# Design review: a helical minibinder for Venturia heat shock cognate 70

The starting design is a 76-residue minibinder that lays two helices against a mostly helical surface of heat shock cognate 70 from Venturia. The target sequence may cover just one domain of that protein.

Target: MNRLPSGRINYLIRENEDYENEDGIEAERQQAKNRLEDYVHKLRDSIDDPAMNKKIGAGDKAKLYNQVVDVIAWLDGGSEMASSETYAKKKQELEDIAVPMIGRL

Starting design: DEKEILEIILKILKKIKRFFEKEAIKQKKKLRKLKEKGDEDDEEEIEKINDIVKALITIIIGLMSAKTDVFKALKQ

Co-folded model of the target and the binder:
Amino acid sequence: MNRLPSGRINYLIRENEDYENEDGIEAERQQAKNRLEDYVHKLRDSIDDPAMNKKIGAGDKAKLYNQVVDVIAWLDGGSEMASSETYAKKKQELEDIAVPMIGRL
Amino acid sequence: DEKEILEIILKILKKIKRFFEKEAIKQKKKLRKLKEKGDEDDEEEIEKINDIVKALITIIIGLMSAKTDVFKALKQ
């Protein structure tokens, strides 16, 4: 008879629940990262669009592009252990600058 | 003809812009590492990198303006 003791069964159930929760947190982190990556690259492309270039002045364009480059650099080298909240905050900060200048993407 | 030359110029401008964009990203990464280290001896280098980034962004914005001018010429 290969029945596990009750204490060991409860431990295994709890450990599995811990792994499932960690997987959910990691999935949320990756989704937030993906949303920021999509937004910042779309924003970069919008700034570079010749039709868009006439709508915003050079100073505002430079300010926005500087923020775009800063976020891309952060994603490339400084974000490896960032939380989903941090990715969402970065996206909101970009939107706060971009939406008044070029509207929502 | 003139249209073909303008299309070639547009492609060259796009490649040059991407080169400067990659350099700006590299400099931003370097700047971040220096700021995270927090070494007071690095303050002069941090200022130089900030100046380099400002120059790179100015160049990139100028290239976008040139691309717009070429695009307008192609539409005529």

On the binder's first helix, K17 pairs with target D48, while E21 forms a salt bridge with target R44 and a hydrogen bond with target Y65. Binder I25 rests against target I72 and A73. Binder K28 and R32 both pair with target D70, and K29 with target D76.

The second helix places I57, I60, I61 and M64 over a patch formed by target I47, K61, A62 and Y65. Beyond them, binder K67 pairs with target D48, T68 hydrogen-bonds to target N53, and F71 lies against target P50.

Every structure and binding outcome here comes from computation, not measurement. Each variant carries swaps in the binder and is compared with the parent, the best design up to that point.

## 1. Positions 1 and 32

Swapping D to S at position 1 and R to N at position 32 leaves predicted binding about the same. Position 1 lies off the interface in both forms. The shorter, neutral N32 gives up the salt bridge with target D70 and only grazes W74 there, and binder E21 loses its bridge to target R44. Binder K28 still pairs with target D70, which may make the arginine dispensable. The parent stays.

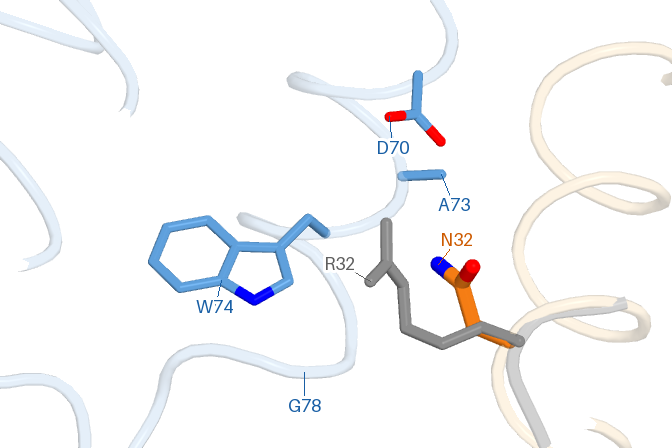
R to N at position 32 near target D70, A73 and W74, with the old side chain gray, the new one orange and target residues blue. Dashes in these pictures mark polar contacts in a single prediction; only those that persist from model to model count as bonds in the text.

## 2. Positions 32 and 61

With R to D at position 32 and I to F at position 61, the variant scores far below the parent and is dropped. D32 loses the bridge to target D70 and puts a negative charge near that acid. F61 adds contact with target Y65, but binder M64 loses its contacts with target D48 and Y65. Charge repulsion, crowding by the ring, or both could be responsible.

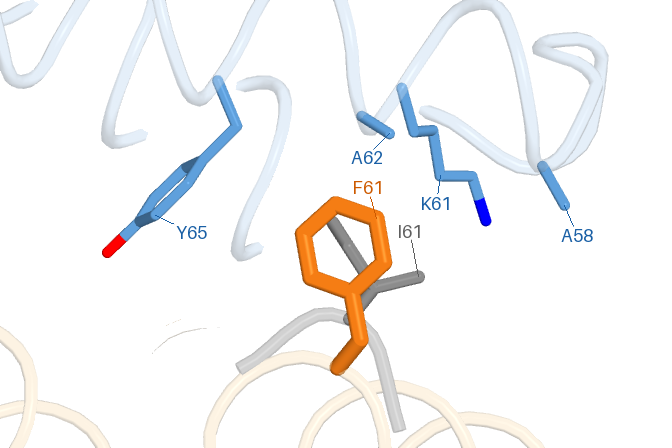
I to F at position 61, beside target K61, A62 and Y65.

## 3. Positions 24 and 29

A to K at position 24, together with K to Q at position 29, is predicted to impair binding severely. The variant has no reliable placement on the target, so its contacts cannot be read. In the parent, A24 just brushes target V69, where a long lysine may not fit, and K29 makes a salt bridge with target D76 that glutamine cannot. Neither swap is kept.

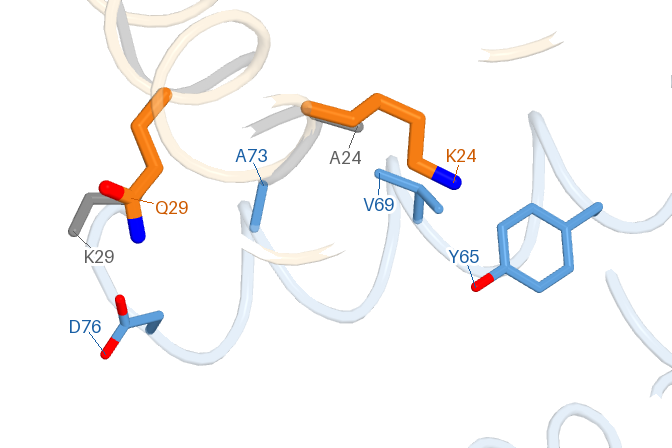
K to Q at position 29 and A to K at position 24, laid onto the parent's pose near target Y65, V69, A73 and D76.

## 4. Position 54

K to P at position 54 makes no appreciable difference to predicted binding. Neither residue holds a lasting contact with the target. Elsewhere, binder T68 gains target P50 and binder E21 loses its bridge to target R44. Proline tends to disrupt helices, so this tolerance says little about folding stability. The parent is retained.

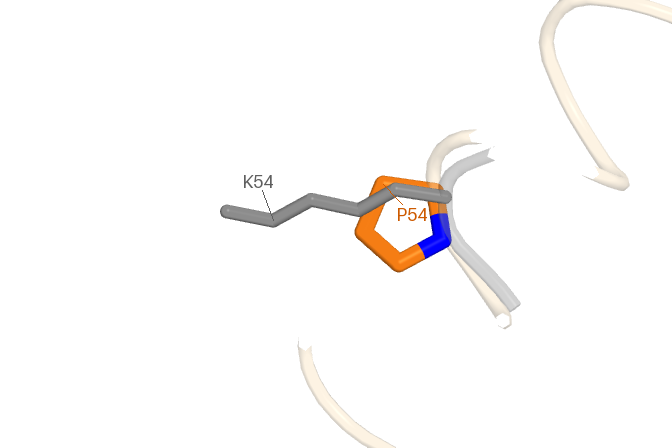
K to P at position 54, with no target residue close enough to be drawn.

## 5. Positions 17 and 29

The variant with K to R at position 17 and K to F at position 29 scores below the parent. R17 preserves the salt bridge with target D48. F29 leaves target A73 and D76 for G77, trading a charge pair for contact with a residue that has no side chain. That trade is the likelier cost, though it is not tested alone, and both swaps are discarded.

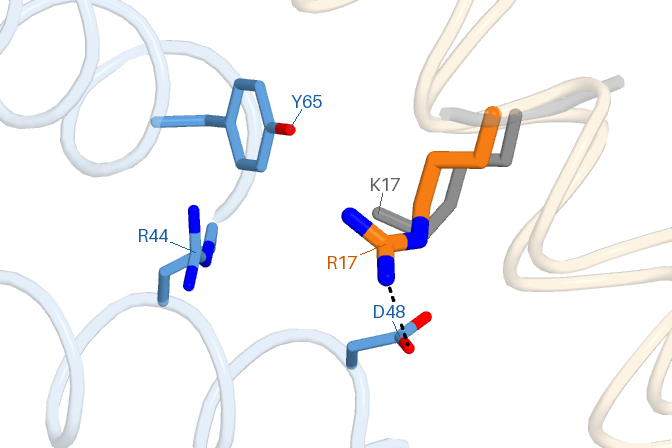
K to R at position 17, near target R44, D48 and Y65.

## 6. Positions 53 and 67

Binding is predicted to weaken with V to A at position 53 and K to I at position 67. Binder V53 only skims target N66, and alanine loses even that. I67 cannot replace lysine's salt bridge with target D48 and makes no lasting contact. The bridges from binder E21 to target R44 and binder R32 to target D70 also disappear. Removing a partner for target D48 plausibly contributes, and the parent stands.

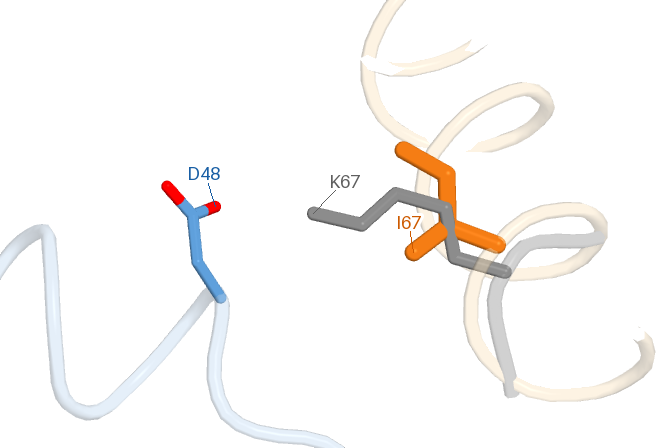
K to I at position 67, beside target D48.

## 7. Position 21

E to Q at position 21 scores far below the parent and is set aside. No dependable bound arrangement emerges, although glutamine is nearly the same size as glutamate. This points to the negative charge. Variants 1 and 4 lose the bridge to target R44 without a penalty, so the carboxylate may also matter as a strong hydrogen-bond acceptor for target Y65.

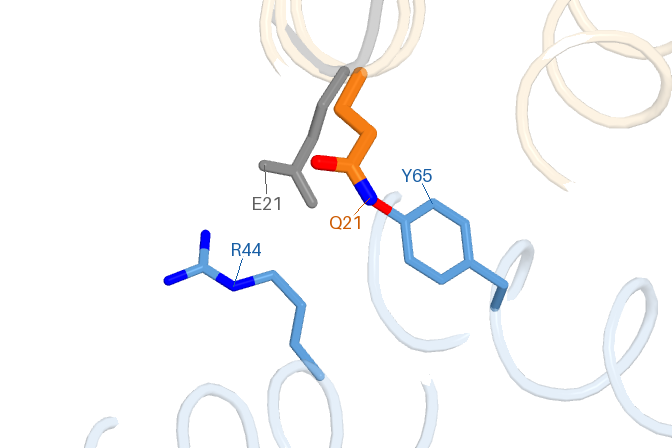
E to Q at position 21, laid onto the parent's pose beside target R44 and Y65.

## 8. Positions 28 and 72

Combining K to A at position 28 with K to H at position 72 scores level with the parent, which stays. A28 gives up a hydrogen bond to target N66, close contact with V69 and a salt bridge to D70. H72 rests against target K54, easing a close approach of two positive charges. The effects may cancel, or binder R32 may be partner enough for target D70.

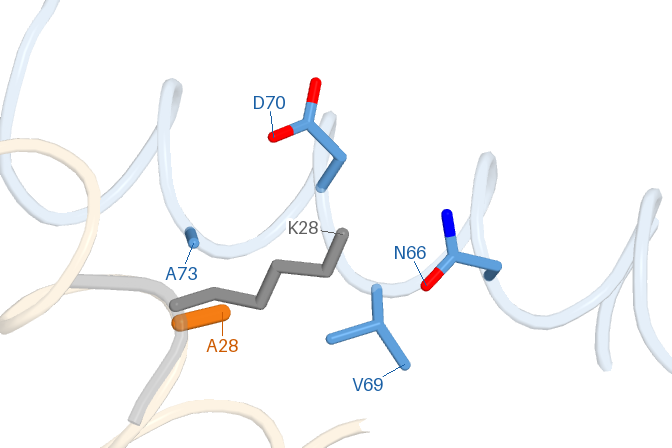
K to A at position 28, facing target N66, V69, D70 and A73.

## 9. Position 64

On its own, M to L at position 64 is predicted to impair binding. Methionine spans target I47, D48, K61 and Y65, whereas leucine reaches only D48 and Y65. Binder K67 also loses its bridge to target D48. The site appears to suit a long, flexible chain better than a shorter, branched one, and M64 remains.

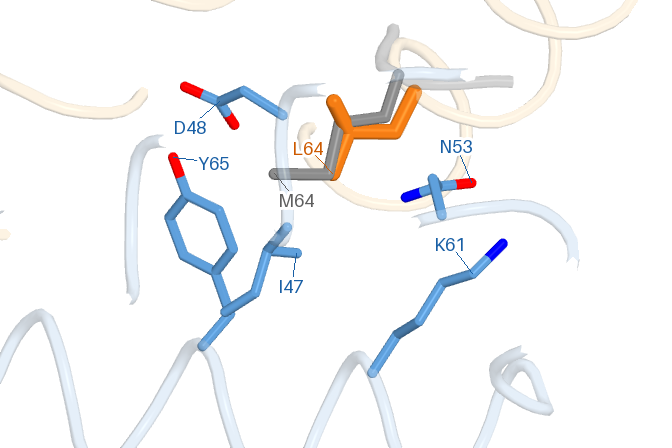
M to L at position 64, among target I47, D48, K61 and Y65.

## 10. Positions 21 and 29

Predicted binding falls sharply with E to W at position 21 and K to E at position 29. The variant cannot be positioned on the target with confidence. Tryptophan removes the carboxylate that meets target R44 and Y65, while E29 would face target D76 with a like charge. Either could be enough, and neither goes forward.

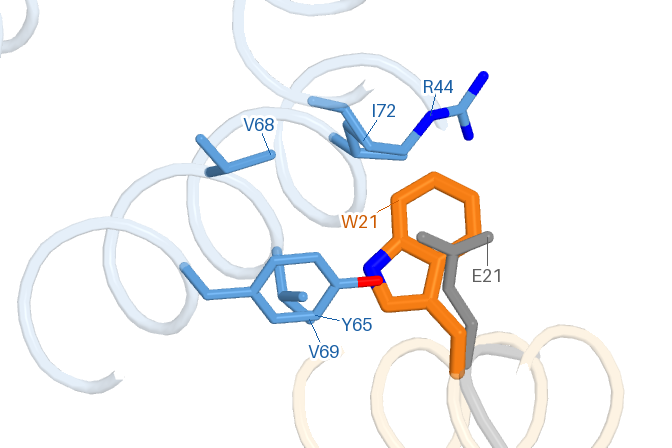
E to W at position 21, laid onto the parent's pose near target R44, Y65, V69 and I72.

## 11. Positions 32 and 64

R to F at position 32, paired with M to F at position 64, scores below the parent and is not adopted. F32 lies against target A73 and W74 but cannot pair with D70. F64 reaches the same target residues as methionine, yet binder T68 loses its hydrogen bond to target N53. Since variant 1 tolerates losing R32, a rigid ring at position 64 is a reasonable suspect, though the swaps cannot be separated.

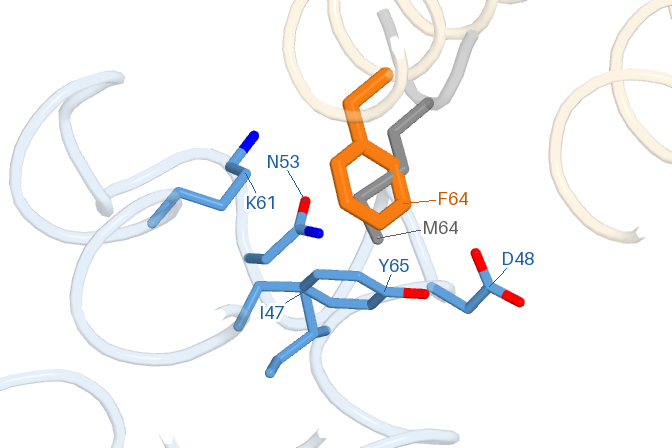
M to F at position 64, among target I47, D48, N53, K61 and Y65.

## 12. Position 65

S to D at position 65 is predicted to improve binding. Serine has no lasting contact with the target, while aspartate forms a salt bridge with target K61. Binder T68 also gains target P50, although binder E21 loses its bridge to target R44. The gain probably comes from supplying a partner for a lysine at the edge of the hydrophobic patch. This variant becomes the parent.

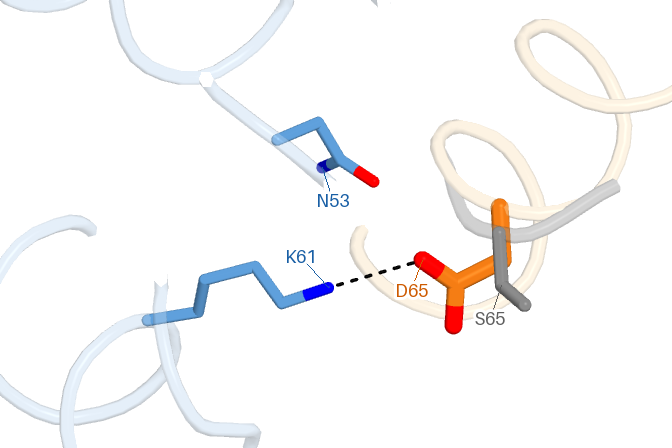
S to D at position 65, near target N53 and K61.

## 13. Positions 21 and 29

With E to I at position 21 and K to F at position 29, the variant scores far below the new parent and is abandoned. No trustworthy complex is predicted. Isoleucine cannot hydrogen-bond to target Y65, and phenylalanine cannot pair with target D76. Variant 5 remains bound in the prediction with F29, which suggests that losing E21 is the greater problem.

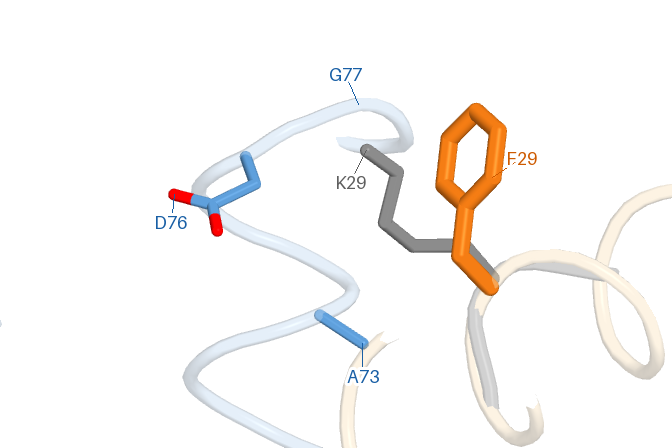
K to F at position 29, near target A73, D76 and G77.

## 14. Position 68

T to F at position 68 is predicted to impair binding. Both side chains lie against target P50 and K54, so the ring finds no new partner. Meanwhile, binder I57 loses target N66 and binder M64 loses target D48. The extra bulk may nudge the second helix out of position. T68 is kept.

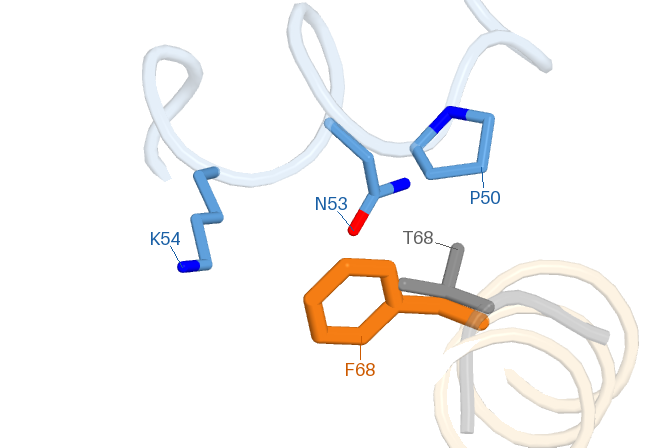
T to F at position 68, beside target P50, N53 and K54.

## 15. Positions 18 and 60

The variant with R to D at position 18 and I to V at position 60 scores above the parent. Position 18 has no persistent target contact in either form, and V60 meets target Y65 as isoleucine does. Around them, binder E21 regains its bridge to target R44, binder I61 reaches target Y65, and binder D65 hydrogen-bonds to target N53. The smaller valine may let the helix settle, or the charge reversal may act at a distance; the contacts do not distinguish these. Both swaps enter the new parent.

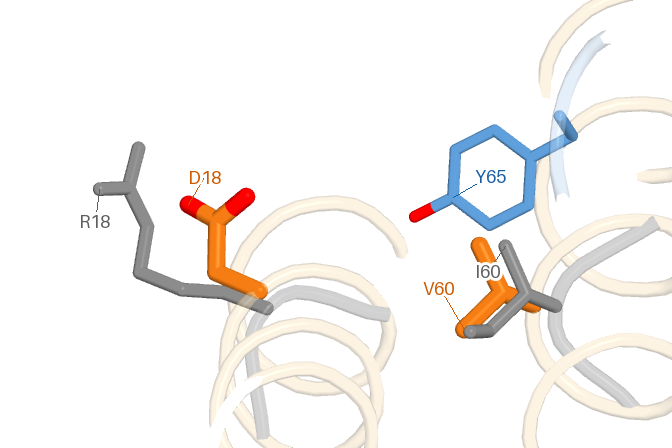
I to V at position 60 and R to D at position 18, shown with target Y65.

## 16. Positions 57 and 71

Predicted binding is essentially unchanged by I to V at position 57 and F to H at position 71. V57 keeps target Y65 but lets go of N66, and H71 lies against target P50 as phenylalanine does. Both positions seem to accept a somewhat smaller side chain of similar shape. The parent is retained.

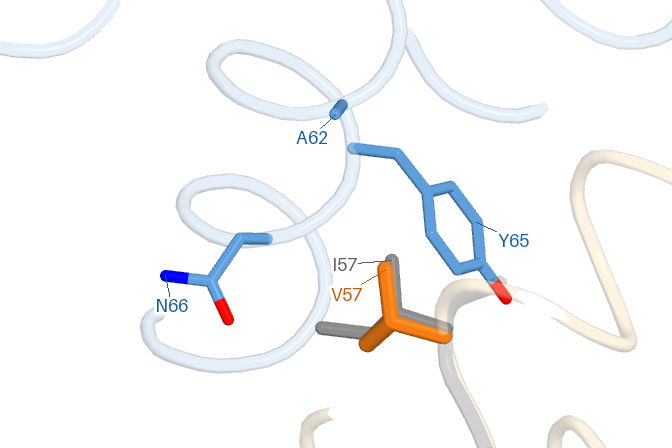
I to V at position 57, near target A62, Y65 and N66.

## The resulting design

The best design is variant 15, carrying R to D at position 18, I to V at position 60 and S to D at position 65. It scores far above the start, and its interface is predicted with confidence. That interface also includes a salt bridge from binder D69 to target K54.

Final design: DEKEILEIILKILKKIKDFFEKEAIKQKKKLRKLKEKGDEDDEEEIEKINDIVKALITIVIGLMDAKTDVFKALKQ

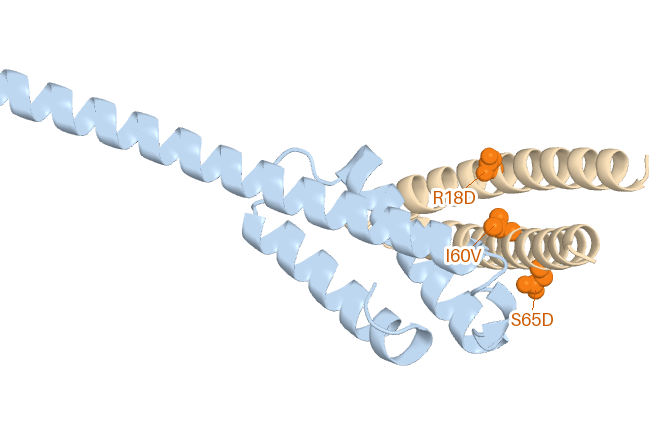
The whole final complex, with the target pale blue, the binder pale orange and the side chains that differ from the start as orange spheres.

## What this target wants

The predictions favor a hydrophobic center around target Y65, bordered by complementary charges. Glutamate at binder position 21, facing target R44 and Y65, is the clearest requirement, since every variant without it loses a reliable placement. Single swaps also support flexible methionine at binder position 64, aspartate at 65 opposite target K61, and compact threonine at 68. Aliphatic side chains at binder positions 57, 60 and 61 complete the center.

Evidence from paired swaps favors lysine at binder position 29 for target D76 and at 67 for target D48. Binder positions 28, 32, 57 and 71 appear more forgiving, though an acid at 32 is suspect so close to target D70.

The predictions argue against neutralizing binder E21, placing acids opposite the target's aspartates, or introducing bulky rings along the second helix at 61, 64 or 68. Of those rings, only the one at 68 is tested alone.